# Nanobody swaps against nuclear transport factor 2

The target is nuclear transport factor 2 from Mycobacteriales.

Target sequence: MSFEPDVLQGFVQRYLDTVGGSSADEVAALYAEDATLEDPVGGGEVHIGRQAIAGFYKNLEGADVKAELLSFRAGGHEAAFLFAITVAGAMRIEPIEVMTFNGDGQITSMKAYWGPQNITQL

Starting nanobody, numbered sequentially along the chain: EVQLVESGGGLVQPGRSLTLSCAASGSISSLKWMGWYRQAPGKQRELVAAIYEDKAFYADSVKGRFTISRDNAKNSIYLQMNSLRPEDTALYYCARLKTELGSDAYWGQGTQVTVSS

Here is the predicted structure of the unmutated complex.
């Protein structure tokens, strides 16, 4: 199933808004039941299934997080985007994420690409 | 399950130095992304310093005065605090930072730092 690019951007913006302001269960609900999450790619851990993904976001609750979309690309049912996240007013991190979506607009795969070279001291 | 234990706090006069230690109880070869947080009474917990591999990051309020470091052989991270000020008074915690979105959800007892005349 293919989506128009602005529809995919809407899904991505919903995700960024939800990560910055909502509970772990609300973020996980954006994912399909059997979705996968790898963050960062190469970090050695892949979370499989909505329950594991909720656990991932649960470990991050309580952080002072602000997210801003910087660049967006889309193709078919996939989106790749660069965004900035500010953590505790101390660090700016600029990950690239690639997401795939099913026909219901749920995230089926998320991969986040970042490392120390993508972190700026504020 | 890896447990993190903070130590090295105390009562010191302004301008003096302290070194905080954070020791892990288990294998921590994967503890690449670590940080120090602090919480003053009535305030929210805030990040003070973070280290990923060998790259360190600091809150503005401590930049130039505090140094975070790690010793992989001892499974430990440290916070060297120089030129301490009364506003540095807080309970200090170490934590593993999981991703760009924050730290682990569990917190230990911390180590108290009090800077007072």
């Amino acid at each position: 199933m293919s989506f128009e690019p602005d529809v995919l951007q809407g899904f991505v913006q919903r995700y960024l808004d939800t990560v910055g302001g909502s509970s772990a269960d609300e973020v996980a609900a954006l994912y399909a039941e059997d979705a996968t999450l790898e963050d960062p790619v190469g970090g050695g851990e892949v979370h499989i299934g909505r329950q594991a993904i909720a656990g991932f976001y649960k470990n991050l609750e309580g952080a002072d997080v602000k997210a801003e979309l910087l660049s967006f690309r889309a193709g078919g049912h996939e989106a790749a985007f660069l965004f900035a996240i500010t953590v505790a007013g101390a660090m700016r991190i600029e990950p690239i994420e690639v997401m795939t979506f099913n026909g219901d607009g749920q995230i089926t795969s998320m991969k986040a690409y970042w490392g120390p070279q993508n972190i700026t001291q504020l | 399950e890896v447990q993190l234990v903070e130590s090295g706090g105390g009562l010191v006069q302004p301008g003096r130095s302290l070194t905080l230690s954070c020791a892990a109880s288990g294998s921590i070869s994967s503890l690449k992304w670590m940080g120090w947080y602090r919480q003053a009474p009535g305030k929210q917990r805030e990040l003070v310093a973070a280290i990923y591999e060998d790259k360190a990051f600091y809150a503005d309020s401590v930049k130039g005065r505090f140094t975070i470091s790690r010793d992989n052989a001892k499974n430990s991270i440290y916070l060297q605090m120089n030129s301490l000020r009364p506003e540095d008074t807080a309970l200090y915690y170490c934590a593993r930072l999981k991703t760009e979105l924050g730290s682990d959800a569990y917190w230990g007892q911390g180590t108290q730092v009090t800077v007072s005349s």

All structures and binding effects here are computed predictions, not measurements.

## Candidate 1: E100I

Replacing the CDR3 glutamate with hydrophobic isoleucine has a negative predicted effect, so the starting design remains the baseline. Neither version settles reliably on the target, leaving no contacts to explain the result.

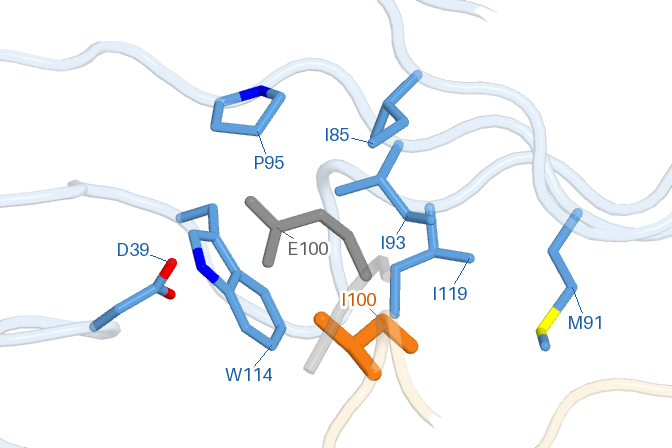
E100I, with the old side chain in gray, the new one in orange and target residues including D39, I93 and W114 in blue. Each close-up shows one of several predicted models, with close polar atoms joined by dashes; the discussion ignores those that don't recur across predictions.

## Candidate 2: Y52R

For this CDR2 swap the predicted effect is negative, and Y52 stays. An aromatic ring gives way to a flexible positive charge, but both placements are too uncertain to interpret.

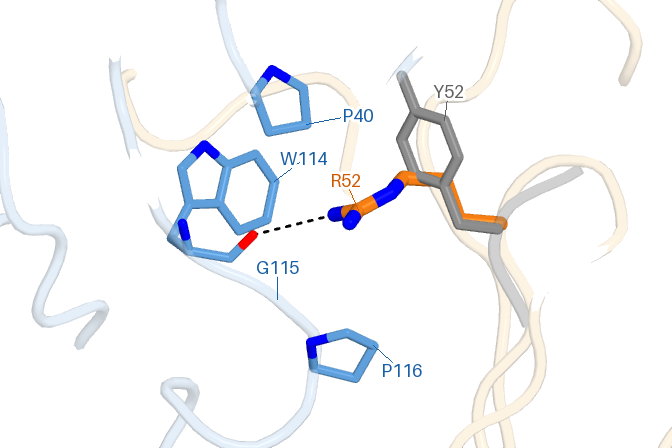
Y52R near target P40, W114, G115 and P116, with the old binder superimposed on the new pose.

## Candidate 3: L101F

Phenylalanine in place of this CDR3 leucine has a positive predicted effect and enters the baseline. The previously uncertain binder now has a credible pose, with F101 against target V19, Y57, L60 and I85. A broad, rigid ring plausibly fills this hydrophobic pocket better than leucine.

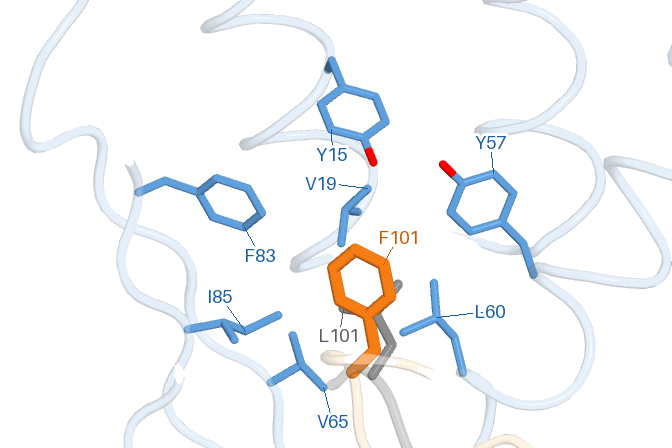
L101F among target V19, Y57, L60, F83 and I85.

## Candidate 4: K98Q

Changing CDR3 lysine to glutamine is predicted to be about neutral, so the baseline holds. K98 forms a salt bridge with target E45, whereas uncharged Q98 only grazes target N59. That bridge apparently adds little, perhaps because pairing the charges means pulling them away from water.

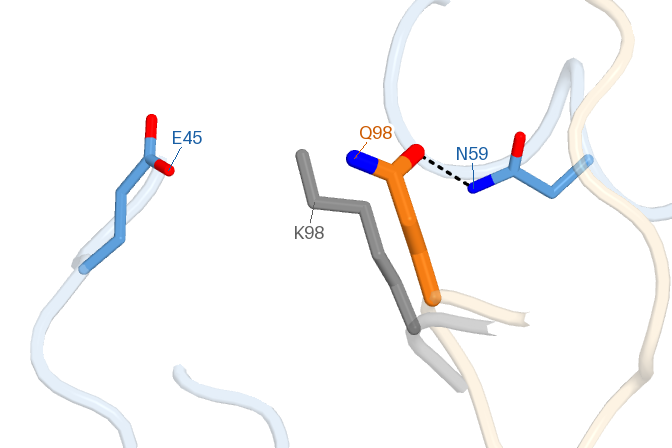
K98Q beside target E45 and N59.

## Candidate 5: S103L

Leucine for serine in CDR3 leaves predicted binding essentially unchanged and is not adopted. S103 brushes target N59 and L60, while L103 rests against N59. A polar asparagine probably offers leucine little reward for the closer contact.

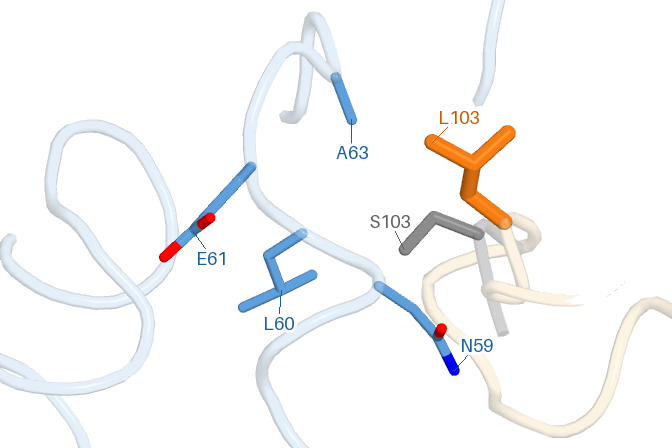
S103L with target N59, L60, E61 and A63.

## Candidate 6: F57Y

Adding a hydroxyl to this CDR2 ring has a strongly negative predicted effect, and the swap is dropped. Binder F57 lies against target M91, I119, T120 and Q121; with tyrosine, the nanobody no longer has a dependable pose. The hydroxyl may lack room or a hydrogen-bond partner on this partly hydrophobic surface.

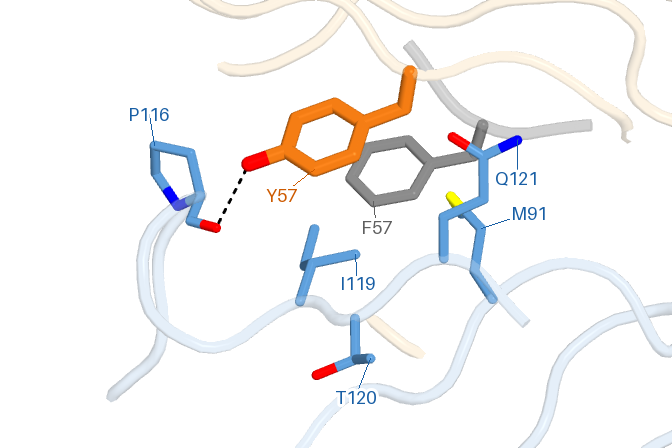
F57Y near target M91, I119, T120 and Q121.

## Candidate 7: E100L+F101G

Together, these CDR3 swaps have a strongly negative predicted effect, and neither is kept. In the baseline, E100 contacts target I93, P95 and W114, hydrogen bonding to the last, while F101 occupies its hydrophobic pocket. The candidate cannot be placed reliably. Losing the carboxylate, losing the ring or loosening the loop with glycine could each contribute.

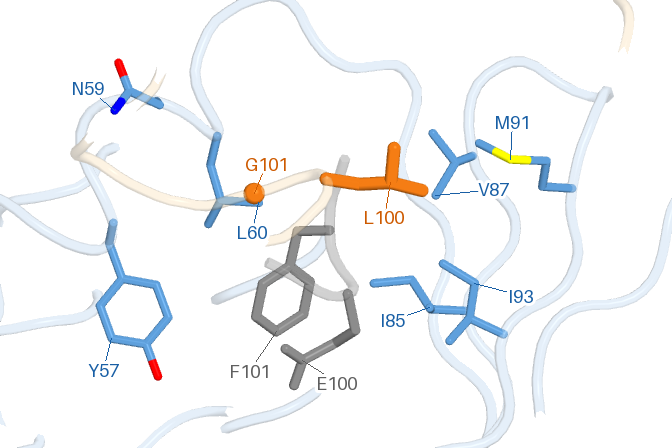
E100L+F101G superimposed on the earlier design's pose, near target Y57, L60, I85 and I93.

## Candidate 8: K98Q+T99G

The predicted effect of this CDR3 pair is strongly positive, making it the new baseline. Position 98 gives up its salt bridge to target E45, which binder R96 takes over. Q98 now leans on target F56, formerly T99's partner, while G99 only skims target D39, F56 and W114.

Elsewhere, binder Y52 and K55 gain contacts with target G115 and P116 respectively, though E100 loses its contact with target I93 and its hydrogen bond to W114. Since K98Q alone is neutral, T99G appears decisive, at least alongside Q98. Glycine's small size and flexibility may let the loop seat better.

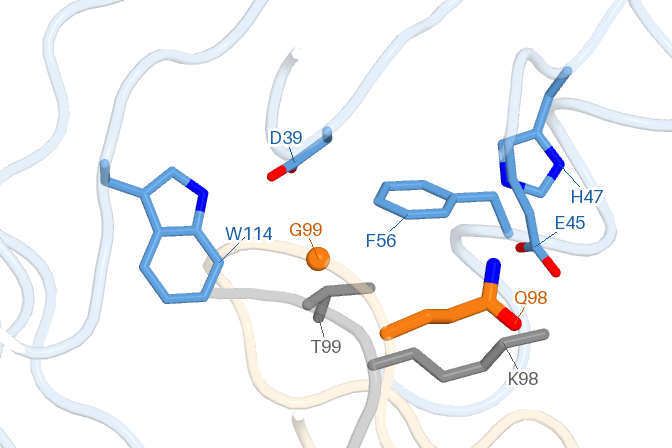
K98Q+T99G with target D39, E45, H47, F56 and W114.

## Candidate 9: E100W

Tryptophan at this CDR3 position gives a strongly negative predicted effect, so E100 stays. The glutamate sits near the like charges of target D39 and E97, yet contacts D39, P95 and W114 and makes a backbone hydrogen bond to D39.

W100 lacks that bond and reaches target V19, L60, F83, I85, I93 and W114. Meanwhile, binder F101 loses V19 and I85, and Q98 loses target F56. The indole seems to compete for its neighbor's pocket, outweighing any relief from charge repulsion.

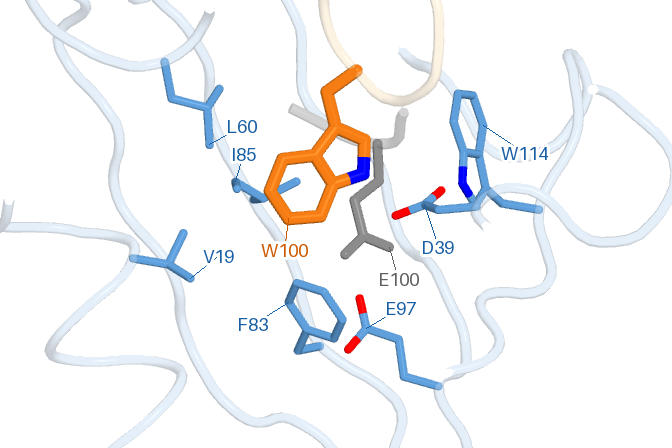
E100W among target V19, D39, L60, I85, E97 and W114.

## Candidate 10: G99N

With asparagine replacing the CDR3 glycine, the predicted effect is strongly negative and the baseline stands. Where G99 makes only glancing contact, N99 presses against target F56 and hydrogen bonds to its backbone. However, binder R96 loses its bridge to target E45, Q98 its contact with F56, and E100 its backbone bond to D39. Making room for a side chain apparently costs more than the new bond returns.

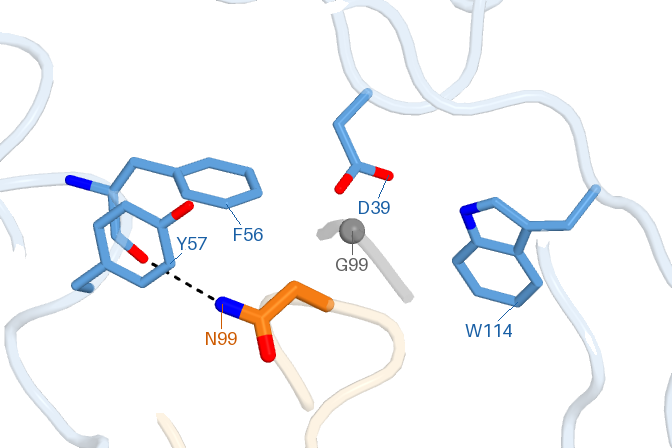
G99N beside target D39, F56, Y57 and W114.

## Candidate 11: A50P

This CDR2 swap has a negative predicted effect and is left out. Alanine and proline both touch target M91, but nearby binder Y52 loses contact with target G115. Proline restricts the backbone and lacks an amide hydrogen, so it may distort this stretch.

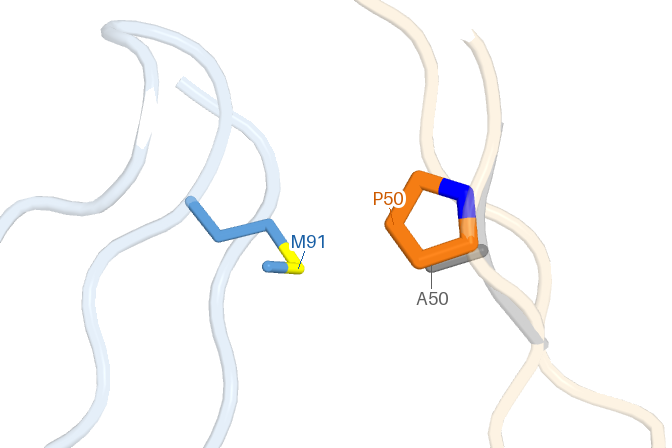
A50P next to target M91.

## Candidate 12: F101L

Returning this CDR3 position to leucine has a negative predicted effect, so phenylalanine remains. Both residues reach target V19, Y57, L60 and I85. Next door, binder E100 gains target I93 but loses its contact and backbone bond with D39. The ring may therefore help position the loop as well as fill the pocket.

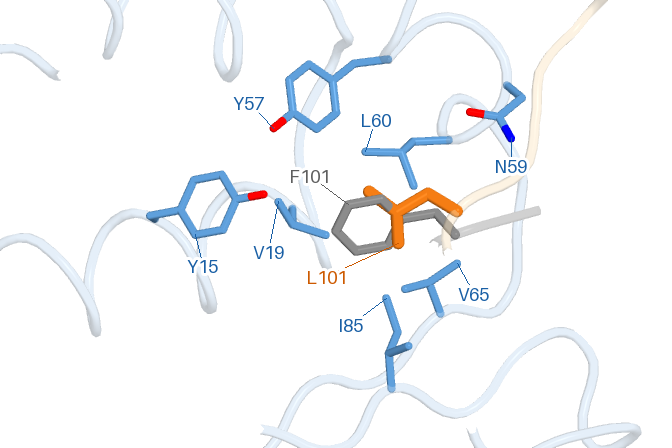
F101L among target V19, Y57, L60 and I85.

## Candidate 13: S103L

On the current baseline, the predicted effect of this CDR3 swap is positive, and it is carried forward. Serine only brushes target F56 and L60, whereas leucine nestles against target Y57 and L60. Binder F101 trades target L60 for F83, binder F57 gains target T120, and Y52 loses target G115.

The same swap is neutral in candidate 5, where leucine meets polar N59. K98Q+T99G has presumably repositioned the loop so that leucine finds hydrophobic partners.

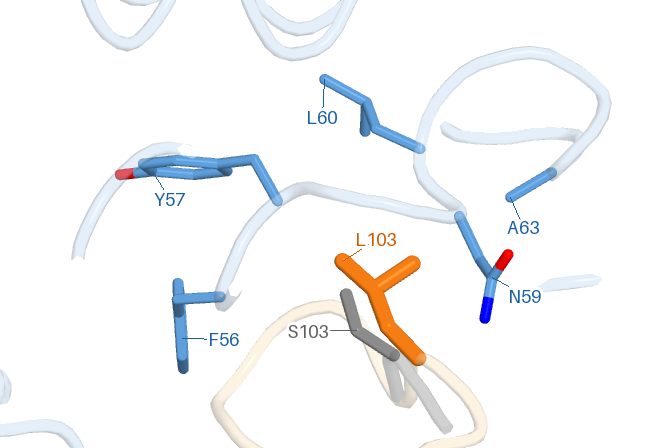
S103L with target F56, Y57, N59, L60 and A63.

## Candidate 14: W33I+F101L

Shrinking these aromatics in CDR1 and CDR3 has a strongly negative predicted effect, leaving the baseline unchanged. Binder W33 spans target M91, I93 and W114, but isoleucine retains only W114. Position 101 loses target V65 and F83 while picking up L60.

Binder E100 also exchanges its backbone bond to target D39 for a hydrogen bond to W114, and L103 loses target Y57. Reduced hydrophobic coverage is a likely cause, but F101L is already unfavorable alone, so W33I's share is uncertain.

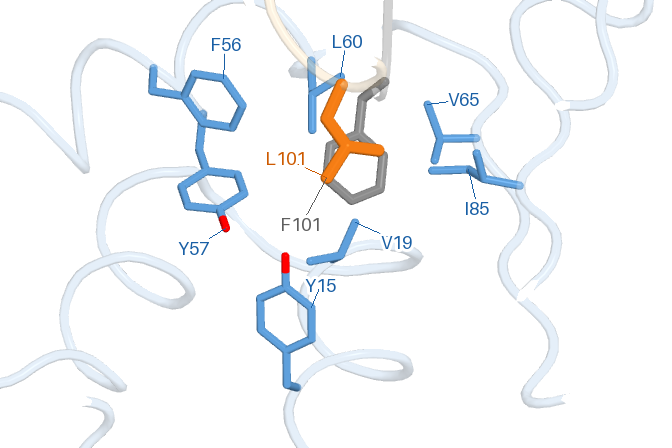
The F101L swap near target V19, Y57, L60, V65 and I85.

## Candidate 15: G99R

Arginine at this CDR3 position produces a strongly negative predicted effect and is discarded. G99 sits lightly against target D39, F56 and W114; with R99, no trustworthy pose emerges. Although nearby D39 offers an opposite charge, there is probably too little room, consistent with glycine also outperforming threonine and asparagine.

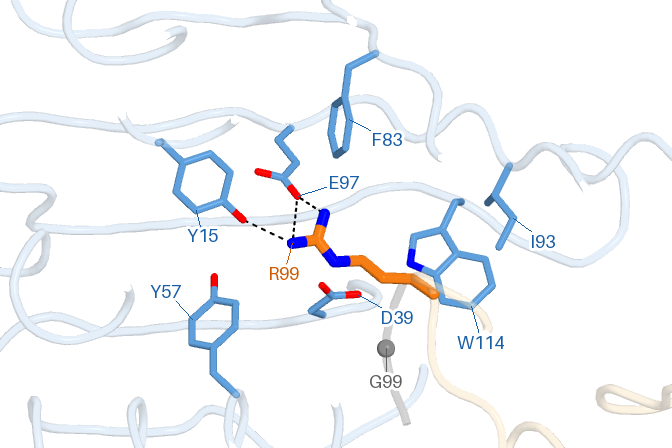
G99R among target D39, Y57, F83, E97 and W114.

## Candidate 16: Y58E

The predicted effect is negative when this CDR2 tyrosine becomes glutamate, so Y58 is retained. Its backbone hydrogen bond to target Q121 survives the swap, while binder Q98 loses a hydrogen bond to target H47. The local contacts do not explain the decline.

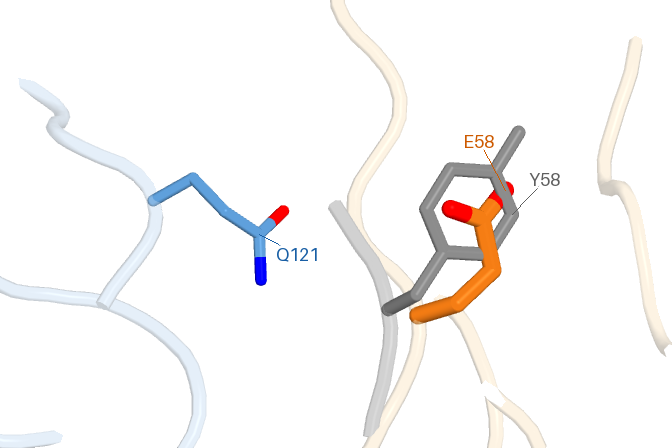
Y58E beside target Q121.

## Candidate 17: G102R

Exchanging this CDR3 glycine for arginine has a strongly negative predicted effect, and the baseline holds. G102 just grazes target V87, and arginine finds no lasting partner. Binder E100 gains target I93 but loses its backbone bond to D39; W33 loses target W114, and Q98 its bond to H47. Glycine may permit a loop shape that supports those interactions.

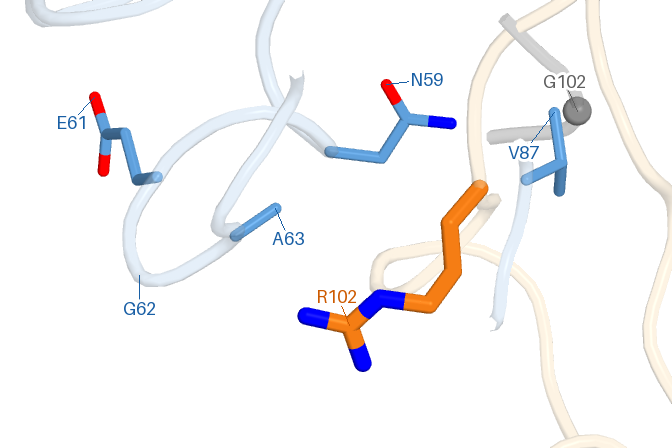
G102R near target N59, E61, G62, A63 and V87.

## The final design and what the target wants

The best design overall is candidate 13, carrying K98Q+T99G+F101+L103 in CDR3, or K98Q+T99G+L101F+S103L relative to the start. Its interface is modelled with confidence, and the combined predicted effect is strongly positive.

Final sequence: EVQLVESGGGLVQPGRSLTLSCAASGSISSLKWMGWYRQAPGKQRELVAAIYEDKAFYADSVKGRFTISRDNAKNSIYLQMNSLRPEDTALYYCARLQGEFGLDAYWGQGTQVTVSS

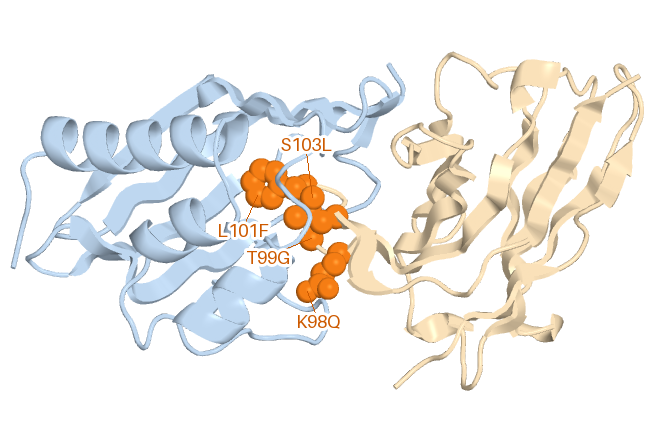
The final complex, with the target in pale blue, the binder in pale orange and side chains that differ from the start as orange spheres.

The predictions favor hydrophobic coverage of two target regions. Binder F101 fills the pocket lined by target V19, Y57, V65, F83 and I85, with L103 alongside on Y57 and L60 once the loop is suitably arranged. Binder W33, A50, Y52 and F57 cover the surface around target M91, I93, W114 and I119, where aromatics and a small alanine are preferred.

Polar contacts complete the modelled fit: binder R96 pairs with target E45, Q98 hydrogen bonds to H47, and E100 and Y58 make backbone bonds to target D39 and Q121 respectively. Glycine is favored at binder positions 99 and 102, probably because it lets the neighboring residues reach their partners.

The predictions argue against adding bulk at those glycines, shrinking F101, adding a hydroxyl to F57, placing proline at 50, or introducing the charged swaps Y52R and Y58E. They also favor keeping E100 despite its acidic neighbors on the target, since every candidate with a hydrophobic residue there fares worse.